Q: What stands out in this site is an aspartate on a strand of the target, a fixed negative charge beside mostly polar and small hydrophobic neighbors. The target is peptidase inhibitor I78 from Pseudomonadota, and the binder is a nanobody.
Target sequence: MIRTATLMLPVALIACAPMPGPEAGVRCNADRVQALVGREAKPQVVERAKQRSGARTVRVIRPGQAVTMDFRSDRLNLDVDKVNTITAVRCG
Starting nanobody: QVQLQESGGGLVQAGGSLRLSCAASGSTENYLFWTWYRQAPGKQREWVATMLKDGRKNYASSVEGRFTLSRDNAKNTVYLQMNSLKPEDTAVYYCNLYMEGKHYWGQGTQVTVSS

Predicted complex (target, then binder):
Amino acid sequence: MIRTATLMLPVALIACAPMPGPEAGVRCNADRVQALVGREAKPQVVERAKQRSGARTVRVIRPGQAVTMDFRSDRLNLDVDKVNTITAVRCG
Amino acid sequence: QVQLQESGGGLVQAGGSLRLSCAASGSTENYLFWTWYRQAPGKQREWVATMLKDGRKNYASSVEGRFTLSRDNAKNTVYLQMNSLKPEDTAVYYCNLYMEGKHYWGQGTQVTVSS
């Protein structure tokens, strides 16, 4: 008799449940923060970028930094160069 | 070594137009963006508009639809066409170039809009 332990994969699929999406109603608008391109990414500048964009989270991406390949519509990305100057802003 | 020179400022009546120029001397081949800022007396410097090397142009909401960026590669010059000027546009306008980890600034040009 084949054990229904293979059918317990549905229980393991609970751990594989779809990842939660971005918070409902939270939007990221990078157009509101284009003014920050050229600014040094000091903590207060990064926080202001998050607030103005409407994003729930912010990610500062340094040269060569590995980042997740997912897209999150509630996340602001700030690309910086080697002297910590913001060179691009985008949602995702 | 890059030097920037702004020009084209002056006195204009509300509703009028001016075209600012920012001419660069020296090589700008590796620039990332050109930016216009302005500063009115007693106020902090304010971002106006940015031109990225890939051609994208971004404007402050207070000037969008009235101001237009353009570039003349042969003259190594960026322009800010300012239409429908308002008294609140009165400021010293500064050009900034960001290249190879450094900011280069011009001396500024005065724009005065009378009512």
How does the starting design meet that aspartate?

A: Through Tyr98 in CDR3, which hydrogen-bonds to the target's Asp81 and Thr85 and packs against Thr85. Elsewhere, the binder's Phe33 (CDR1) rests on the target's Val37 and Gly38, Trp47 (framework) covers Gln34 and Ala35, Asn58 (CDR2) hydrogen-bonds to Gln34, and the His103 side chain (CDR3) hydrogen-bonds to the backbone of Gly38. The structures are modelled, and each verdict on binding is likewise computed, from how a structure-predicting model rates the interface; nothing here is measured. The starting design is the first template, and a variant replaces it only if it is predicted to bind better.

Q: Take leucine 32 to asparagine in CDR1 together with asparagine 58 to tyrosine in CDR2. What happens?

A: The variant is predicted to bind far worse, so the template stays. Leu32 only grazes the target's Thr87, while Asn58 holds Gln34. With both changed, the model finds no reliable placement, so there are no new contacts to read, and the pair can't be separated.

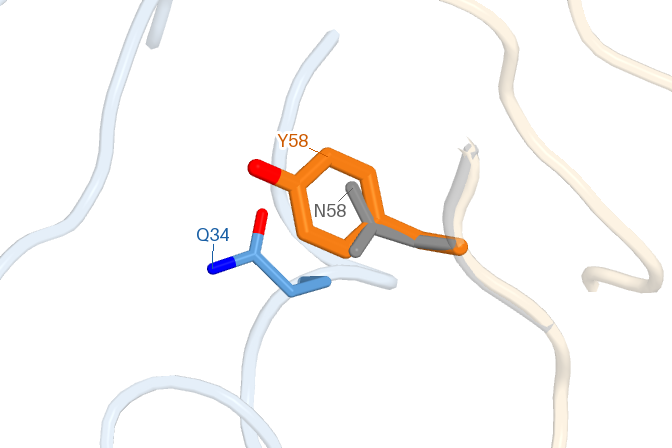
Asparagine 58 to tyrosine near the target's Gln34, with the old side chain gray, the new one orange and the target residue blue, laid onto the earlier pose. Only one of the repeated predictions is pictured each time, with dashes for its possible hydrogen bonds; only those that persist from model to model count as bonds in the text.

Q: And tyrosine 98 to tryptophan, alone, on the same template?

A: It comes out far behind in the prediction and is dropped. Tyr98 supplies the hydrogen bonds to the target's Asp81 and Thr85, and with tryptophan no dependable pose remains. Tryptophan is aromatic but bulkier and has no hydroxyl, which probably costs it here.

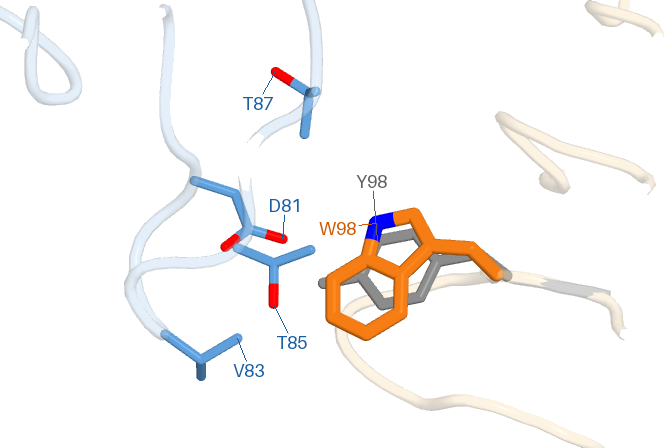
Tyrosine 98 to tryptophan, laid onto the earlier pose, with the target's Asp81, Val83, Thr85 and Thr87.

Q: What about leucine 32 to asparagine with phenylalanine 33 to tyrosine, both in CDR1?

A: This pair is expected to hurt binding badly, and the template is unchanged. Phe33 sits on the target's Val37 and Gly38, a largely nonpolar patch. Tyrosine's added hydroxyl may suit it poorly, but the modelled placement is unreliable and Asn32 came along, so the blame stays open.

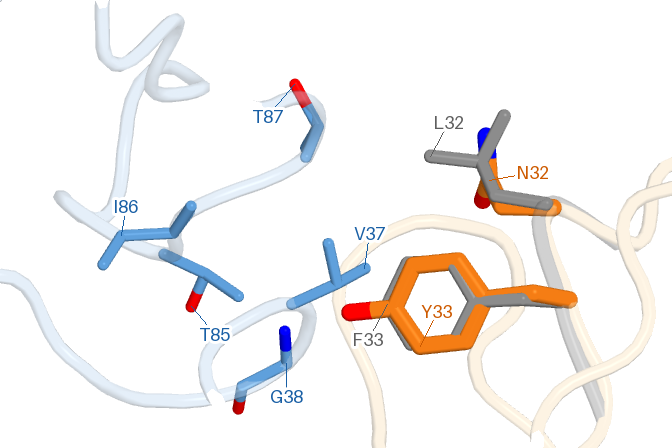
Leucine 32 to asparagine and phenylalanine 33 to tyrosine, laid onto the earlier pose, with the target's Val37, Gly38, Thr85, Ile86 and Thr87.

Q: Suppose phenylalanine 33 becomes leucine instead, with nothing else altered?

A: It is level with the template by the score, so it isn't carried forward. Leu33 keeps its packing on the target's Val37 but loses Gly38. Another hydrophobic side chain apparently serves about as well against the valine.

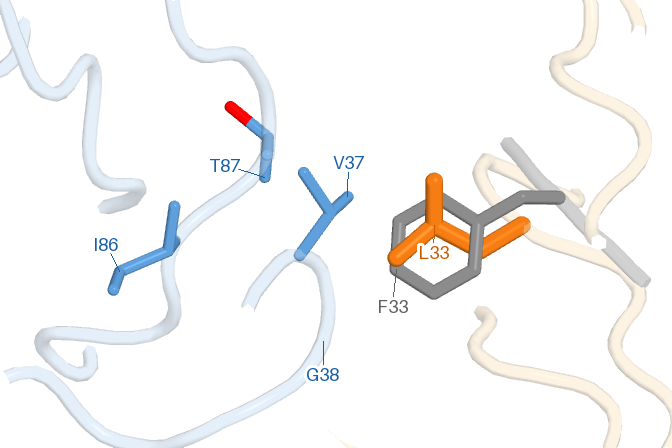
Phenylalanine 33 to leucine, with the target's Val37, Gly38, Ile86 and Thr87.

Q: Now asparagine 58 to tyrosine again, this time with lysine 102 to arginine in CDR3?

A: The variant is inferior by the score, plainly though not drastically, and the template stands. Tyr58 does pack on the target's Gln34 and Ala35, and residue 102 has no steady contact before or after. But the whole pose shifts: Tyr98 loses its hydrogen bonds to Asp81 and Thr85, while the binder's Tyr37 and Thr50 gain bonds to the backbone of Gly38 and Val37. Those gains seem not to repay the loss at Asp81. Which substitution causes the shift is unclear.

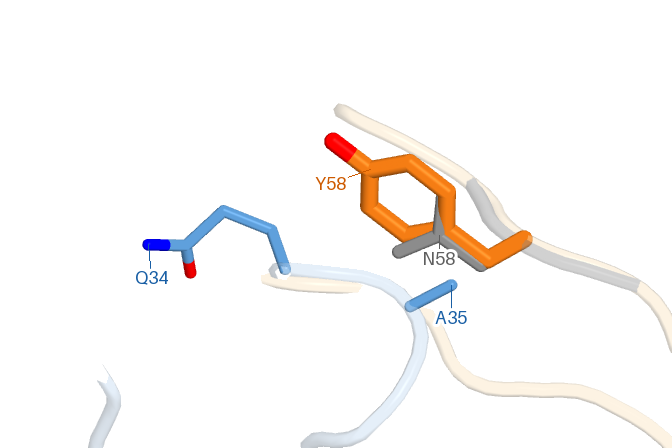
Asparagine 58 to tyrosine, the old binder laid onto the new pose, with the target's Gln34 and Ala35.

Q: Does phenylalanine 33 to leucine fare differently when paired with tyrosine 98 to lysine?

A: Yes, it is predicted to bind far worse, and the template remains. Since leucine 33 alone made no real difference on this same template, suspicion falls on Lys98. A positive charge might be thought to suit the target's Asp81, yet no trustworthy pose appears; charge alone probably can't replace tyrosine's ring and hydroxyl.

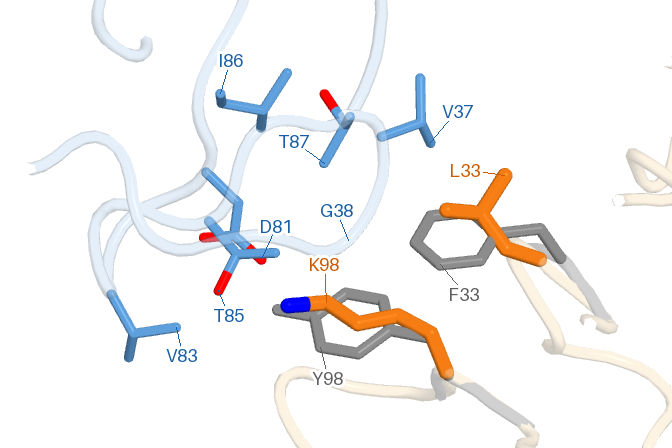
Phenylalanine 33 to leucine and tyrosine 98 to lysine, laid onto the earlier pose, with the target's Val37, Gly38, Asp81, Val83, Thr85, Ile86 and Thr87.

Q: Next, leucine 32 to asparagine with leucine 52 to tyrosine in CDR2?

A: This variant comes out far ahead in the prediction and becomes the new template. Leu52 had no steady contact; Tyr52 packs on the target's Val37. Asn32 still only brushes Thr87, as Leu32 did. The new aromatic contact is the likelier source of the gain, though the two substitutions were not tested apart.

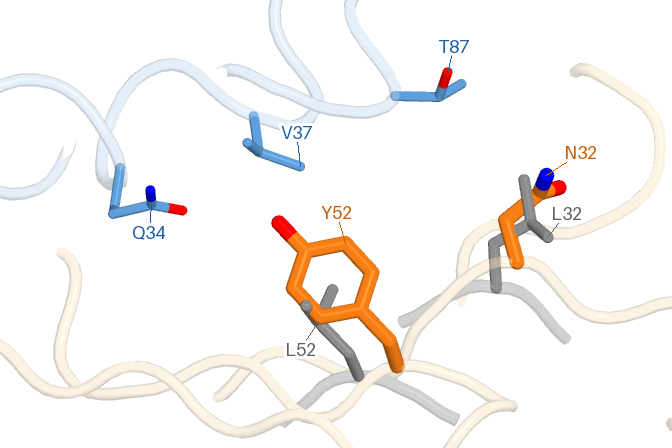
Leucine 32 to asparagine and leucine 52 to tyrosine, with the target's Gln34, Val37 and Thr87.

Q: On this new template, what does tyrosine 98 to histidine do?

A: It is expected to hurt binding severely, and the template holds. Tyr98 now packs on the target's Asp81 as well as Thr85, besides bonding to both. Histidine is polar and aromatic, but smaller and without a hydroxyl, and the model offers no pose worth trusting.

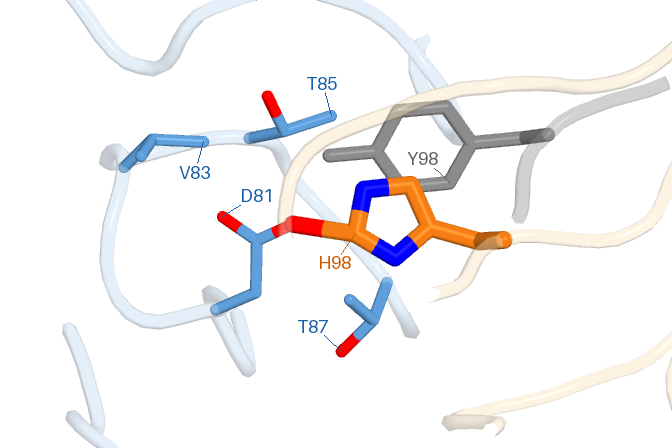
Tyrosine 98 to histidine, with the target's Asp81, Val83, Thr85 and Thr87.

Q: And asparagine 32 to aspartate together with tyrosine 52 to phenylalanine?

A: The pair is far inferior by the score, so Asn32 and Tyr52 stay. The contacts explain little of it: Phe52 still packs on the target's Val37, and Asp32 loses only a faint touch on Thr87. The added negative charge or the missing hydroxyl could matter, but nothing here separates them.

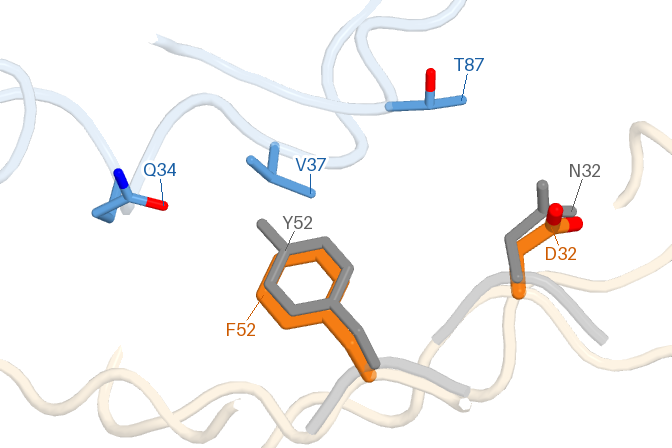
Asparagine 32 to aspartate and tyrosine 52 to phenylalanine, with the target's Gln34, Val37 and Thr87.

Q: What if glycine 101 in CDR3 becomes asparagine?

A: Binding is predicted to be about the same, and the template is kept. The contacts do grow: Gly101 barely meets the target's Asp81 and Val83, whereas Asn101 hydrogen-bonds to Asp81 and packs on Lys82 and Val83. Why that earns nothing here, the contacts don't say.

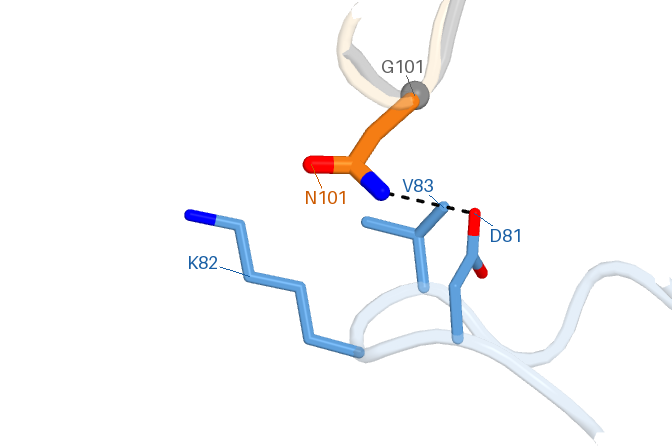
Glycine 101 to asparagine, with the target's Asp81, Lys82 and Val83.

Q: Asparagine 58 to tyrosine has appeared only in company. How does it do alone on this template?

A: It is predicted to bind better, and it is carried forward. Asn58's hydrogen bond to the target's Gln34 goes, but Tyr58 packs on Asp31 and Gln34, and the binder's Tyr52 picks up a hydrogen bond to Gln34. The larger aromatic surface probably outweighs the lost bond, at least with Tyr52 beside it.

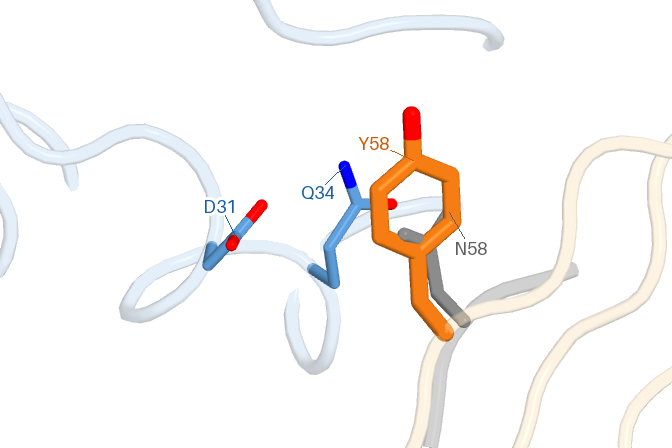
Asparagine 58 to tyrosine, with the target's Asp31 and Gln34.

Q: Then tyrosine 52 to serine with tyrosine 98 to aspartate?

A: The variant falls far behind in the prediction, and the template is untouched. It gives up Tyr52's hold on the target's Val37 and Gln34 along with Tyr98's on Asp81 and Thr85, and no credible pose results. An aspartate facing Asp81 would likely repel it, though the serine may contribute too.

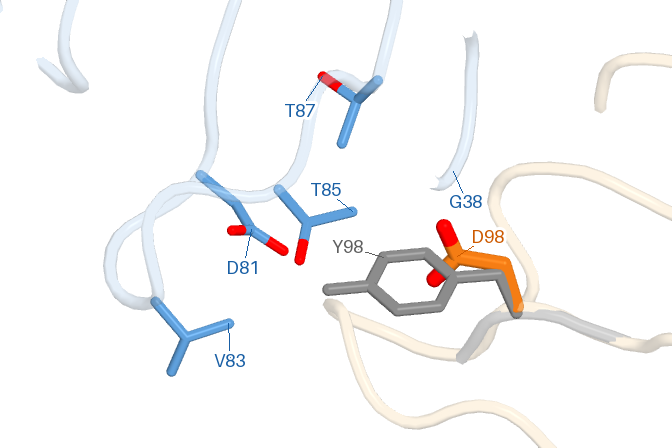
Tyrosine 98 to aspartate, laid onto the earlier pose, with the target's Gly38, Asp81, Val83, Thr85 and Thr87.

Q: Tyrosine 98 to leucine with glycine 101 to arginine?

A: Binding is expected to suffer heavily, so neither is kept. Leucine can't make Tyr98's hydrogen bonds to the target's Asp81 and Thr85, which is a likely part of the cost. Arg101's share can't be told, as the modelled complex is too uncertain to read.

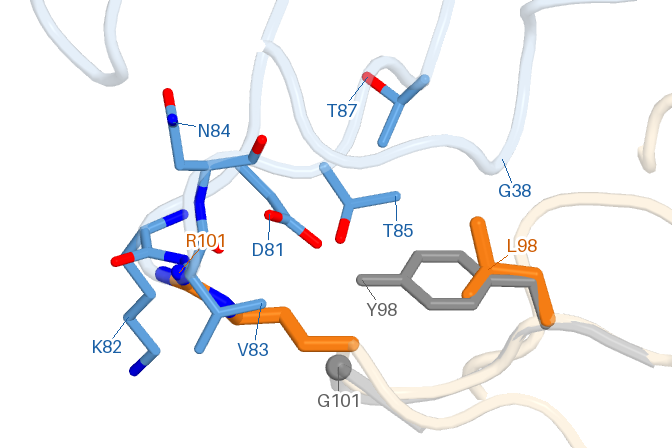
Tyrosine 98 to leucine and glycine 101 to arginine, laid onto the earlier pose, with the target's Gly38, Asp81, Lys82, Val83, Asn84, Thr85 and Thr87.

Q: Phenylalanine 33 to threonine with glycine 101 to tryptophan?

A: Far worse again by the prediction, and the template stays. Phe33 here packs on the target's Val37, Gly38 and Thr87; threonine is smaller and more polar, so it probably covers them less well. Trp101 is a big change from glycine, but with no dependable pose the two effects remain tangled.

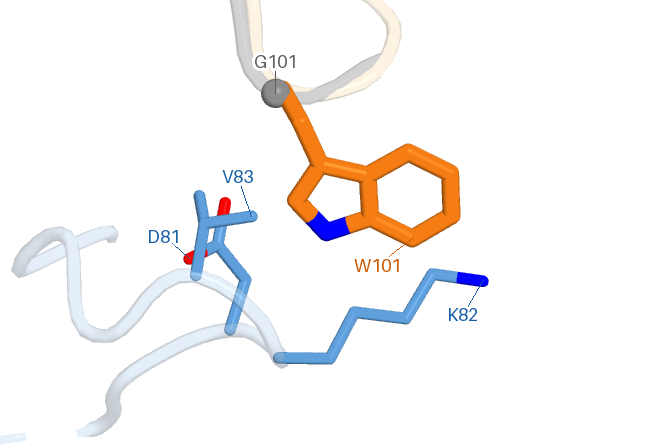
Glycine 101 to tryptophan, laid onto the earlier pose, with the target's Asp81, Lys82 and Val83.

Q: Asparagine 32 to glycine with glycine 101 to arginine?

A: It is much inferior by the score and is set aside. Both template residues touch the target only lightly, Asn32 at Thr87 and Gly101 at Asp81 and Val83, so lost contacts hardly account for so large a drop. Arginine's charge near the target's Lys82 is one possible problem.

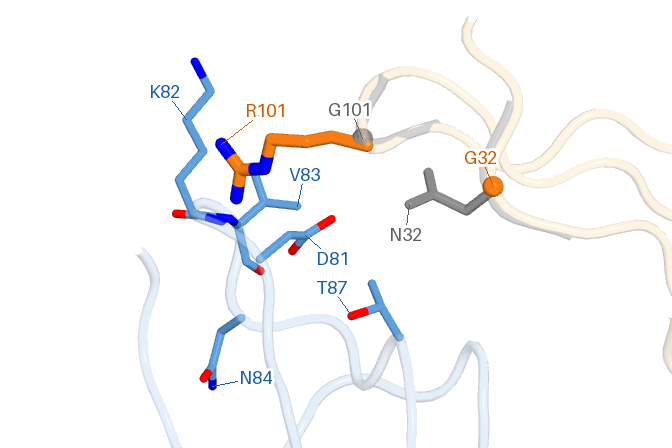
Asparagine 32 to glycine and glycine 101 to arginine, laid onto the earlier pose, with the target's Asp81, Lys82, Val83, Asn84 and Thr87.

Q: Tyrosine 58 to lysine with tyrosine 98 to asparagine?

A: This is predicted to bind far worse, leaving the template as it was. Asn98 is polar but lacks an aromatic ring, and Lys58 gives up the ring that packs on the target's Asp31 and Gln34. Without a reliable pose, the loss can't be divided between them.

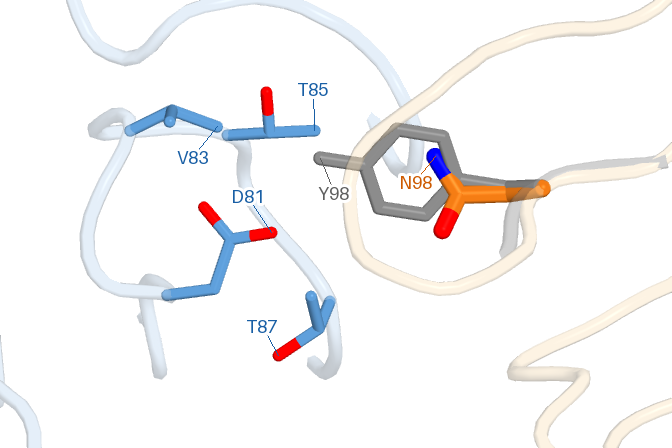
Tyrosine 98 to asparagine, laid onto the earlier pose, with the target's Asp81, Val83, Thr85 and Thr87.

Q: Threonine 28 to isoleucine in CDR1, with glycine 101 to asparagine?

A: The pair comes out ahead in the prediction and becomes the template. Asn101 again hydrogen-bonds to the target's Asp81 and packs on Lys82 and Val83. Residue 28 has no steady contact either way. Asparagine 101 alone was neutral on an earlier template, so Ile28 or the changed surroundings may matter; the contacts don't settle it.

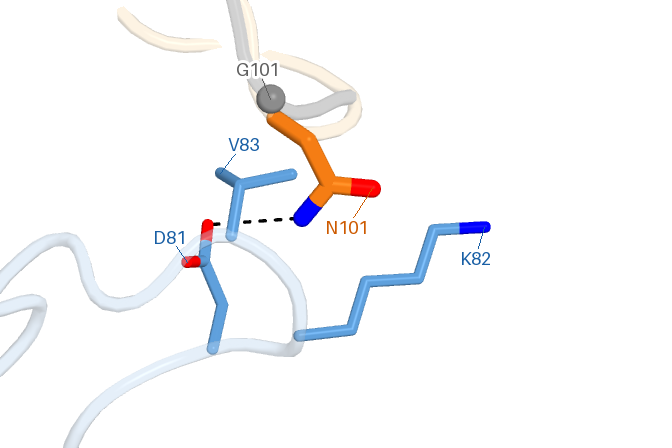
Glycine 101 to asparagine, with the target's Asp81, Lys82 and Val83.

Q: And tyrosine 58 to aspartate with tyrosine 98 to arginine?

A: It is expected to hurt binding greatly, and the template survives. Asp58 would put a negative charge near the target's Asp31, probably unfavorable, while Arg98 brings a positive charge toward Asp81 but no aromatic ring. No solid pose emerges, so the shares stay unknown.

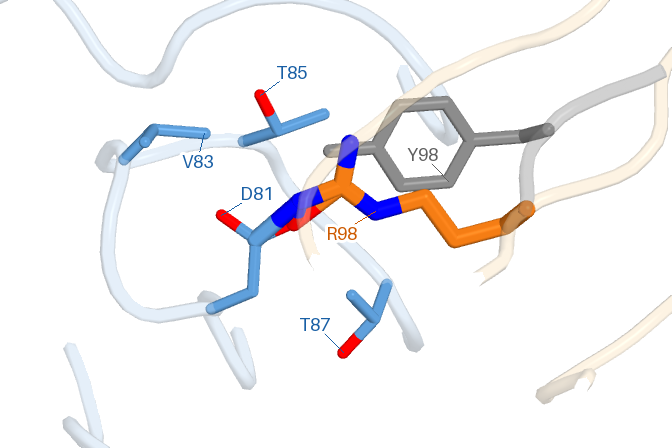
Tyrosine 98 to arginine, with the target's Asp81, Val83, Thr85 and Thr87.

Q: Which design stands at the end?

A: The template carrying Ile28, Asn32, Tyr52, Tyr58 and Asn101 is the overall best, and it is predicted to bind far better than the starting design.
Final nanobody: QVQLQESGGGLVQAGGSLRLSCAASGSIENYNFWTWYRQAPGKQREWVATMYKDGRKYYASSVEGRFTLSRDNAKNTVYLQMNSLKPEDTAVYYCNLYMENKHYWGQGTQVTVSS

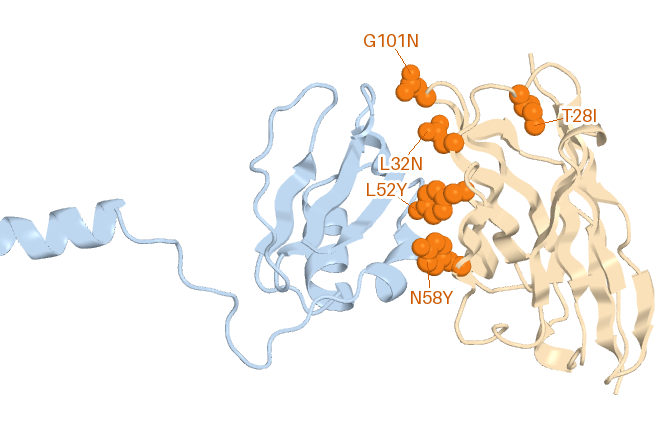
The whole final complex, with the target pale blue, the binder pale orange and the side chains that differ from the start as orange spheres.

Q: So what does this target want from a binder?

A: The predictions favor, above all, a tyrosine at 98, reaching the target's Asp81 and Thr85. Tryptophan and histidine each fail there alone, and lysine, aspartate, leucine, asparagine and arginine fail in pairs, so neither a ring, a charge nor polarity seems enough by itself.

Position 33 favors a hydrophobic side chain against Val37: phenylalanine and leucine score alike, while tyrosine and threonine sink only in mixed company. In CDR2, tyrosines at 52 and 58 are favored along Val37, Gln34 and Asp31. Tyr58 helps alone once Tyr52 is present, but not in the pairs tried before that; Tyr52's own credit is shared with Asn32.

At 101, asparagine is neutral to helpful beside Asp81, whereas arginine and tryptophan are best avoided, with the caution that both were tested only in pairs. Trp47 and His103 also hold the modelled interface, at Gln34 and Ala35 and at Gly38, but neither was varied, so how much they matter remains open.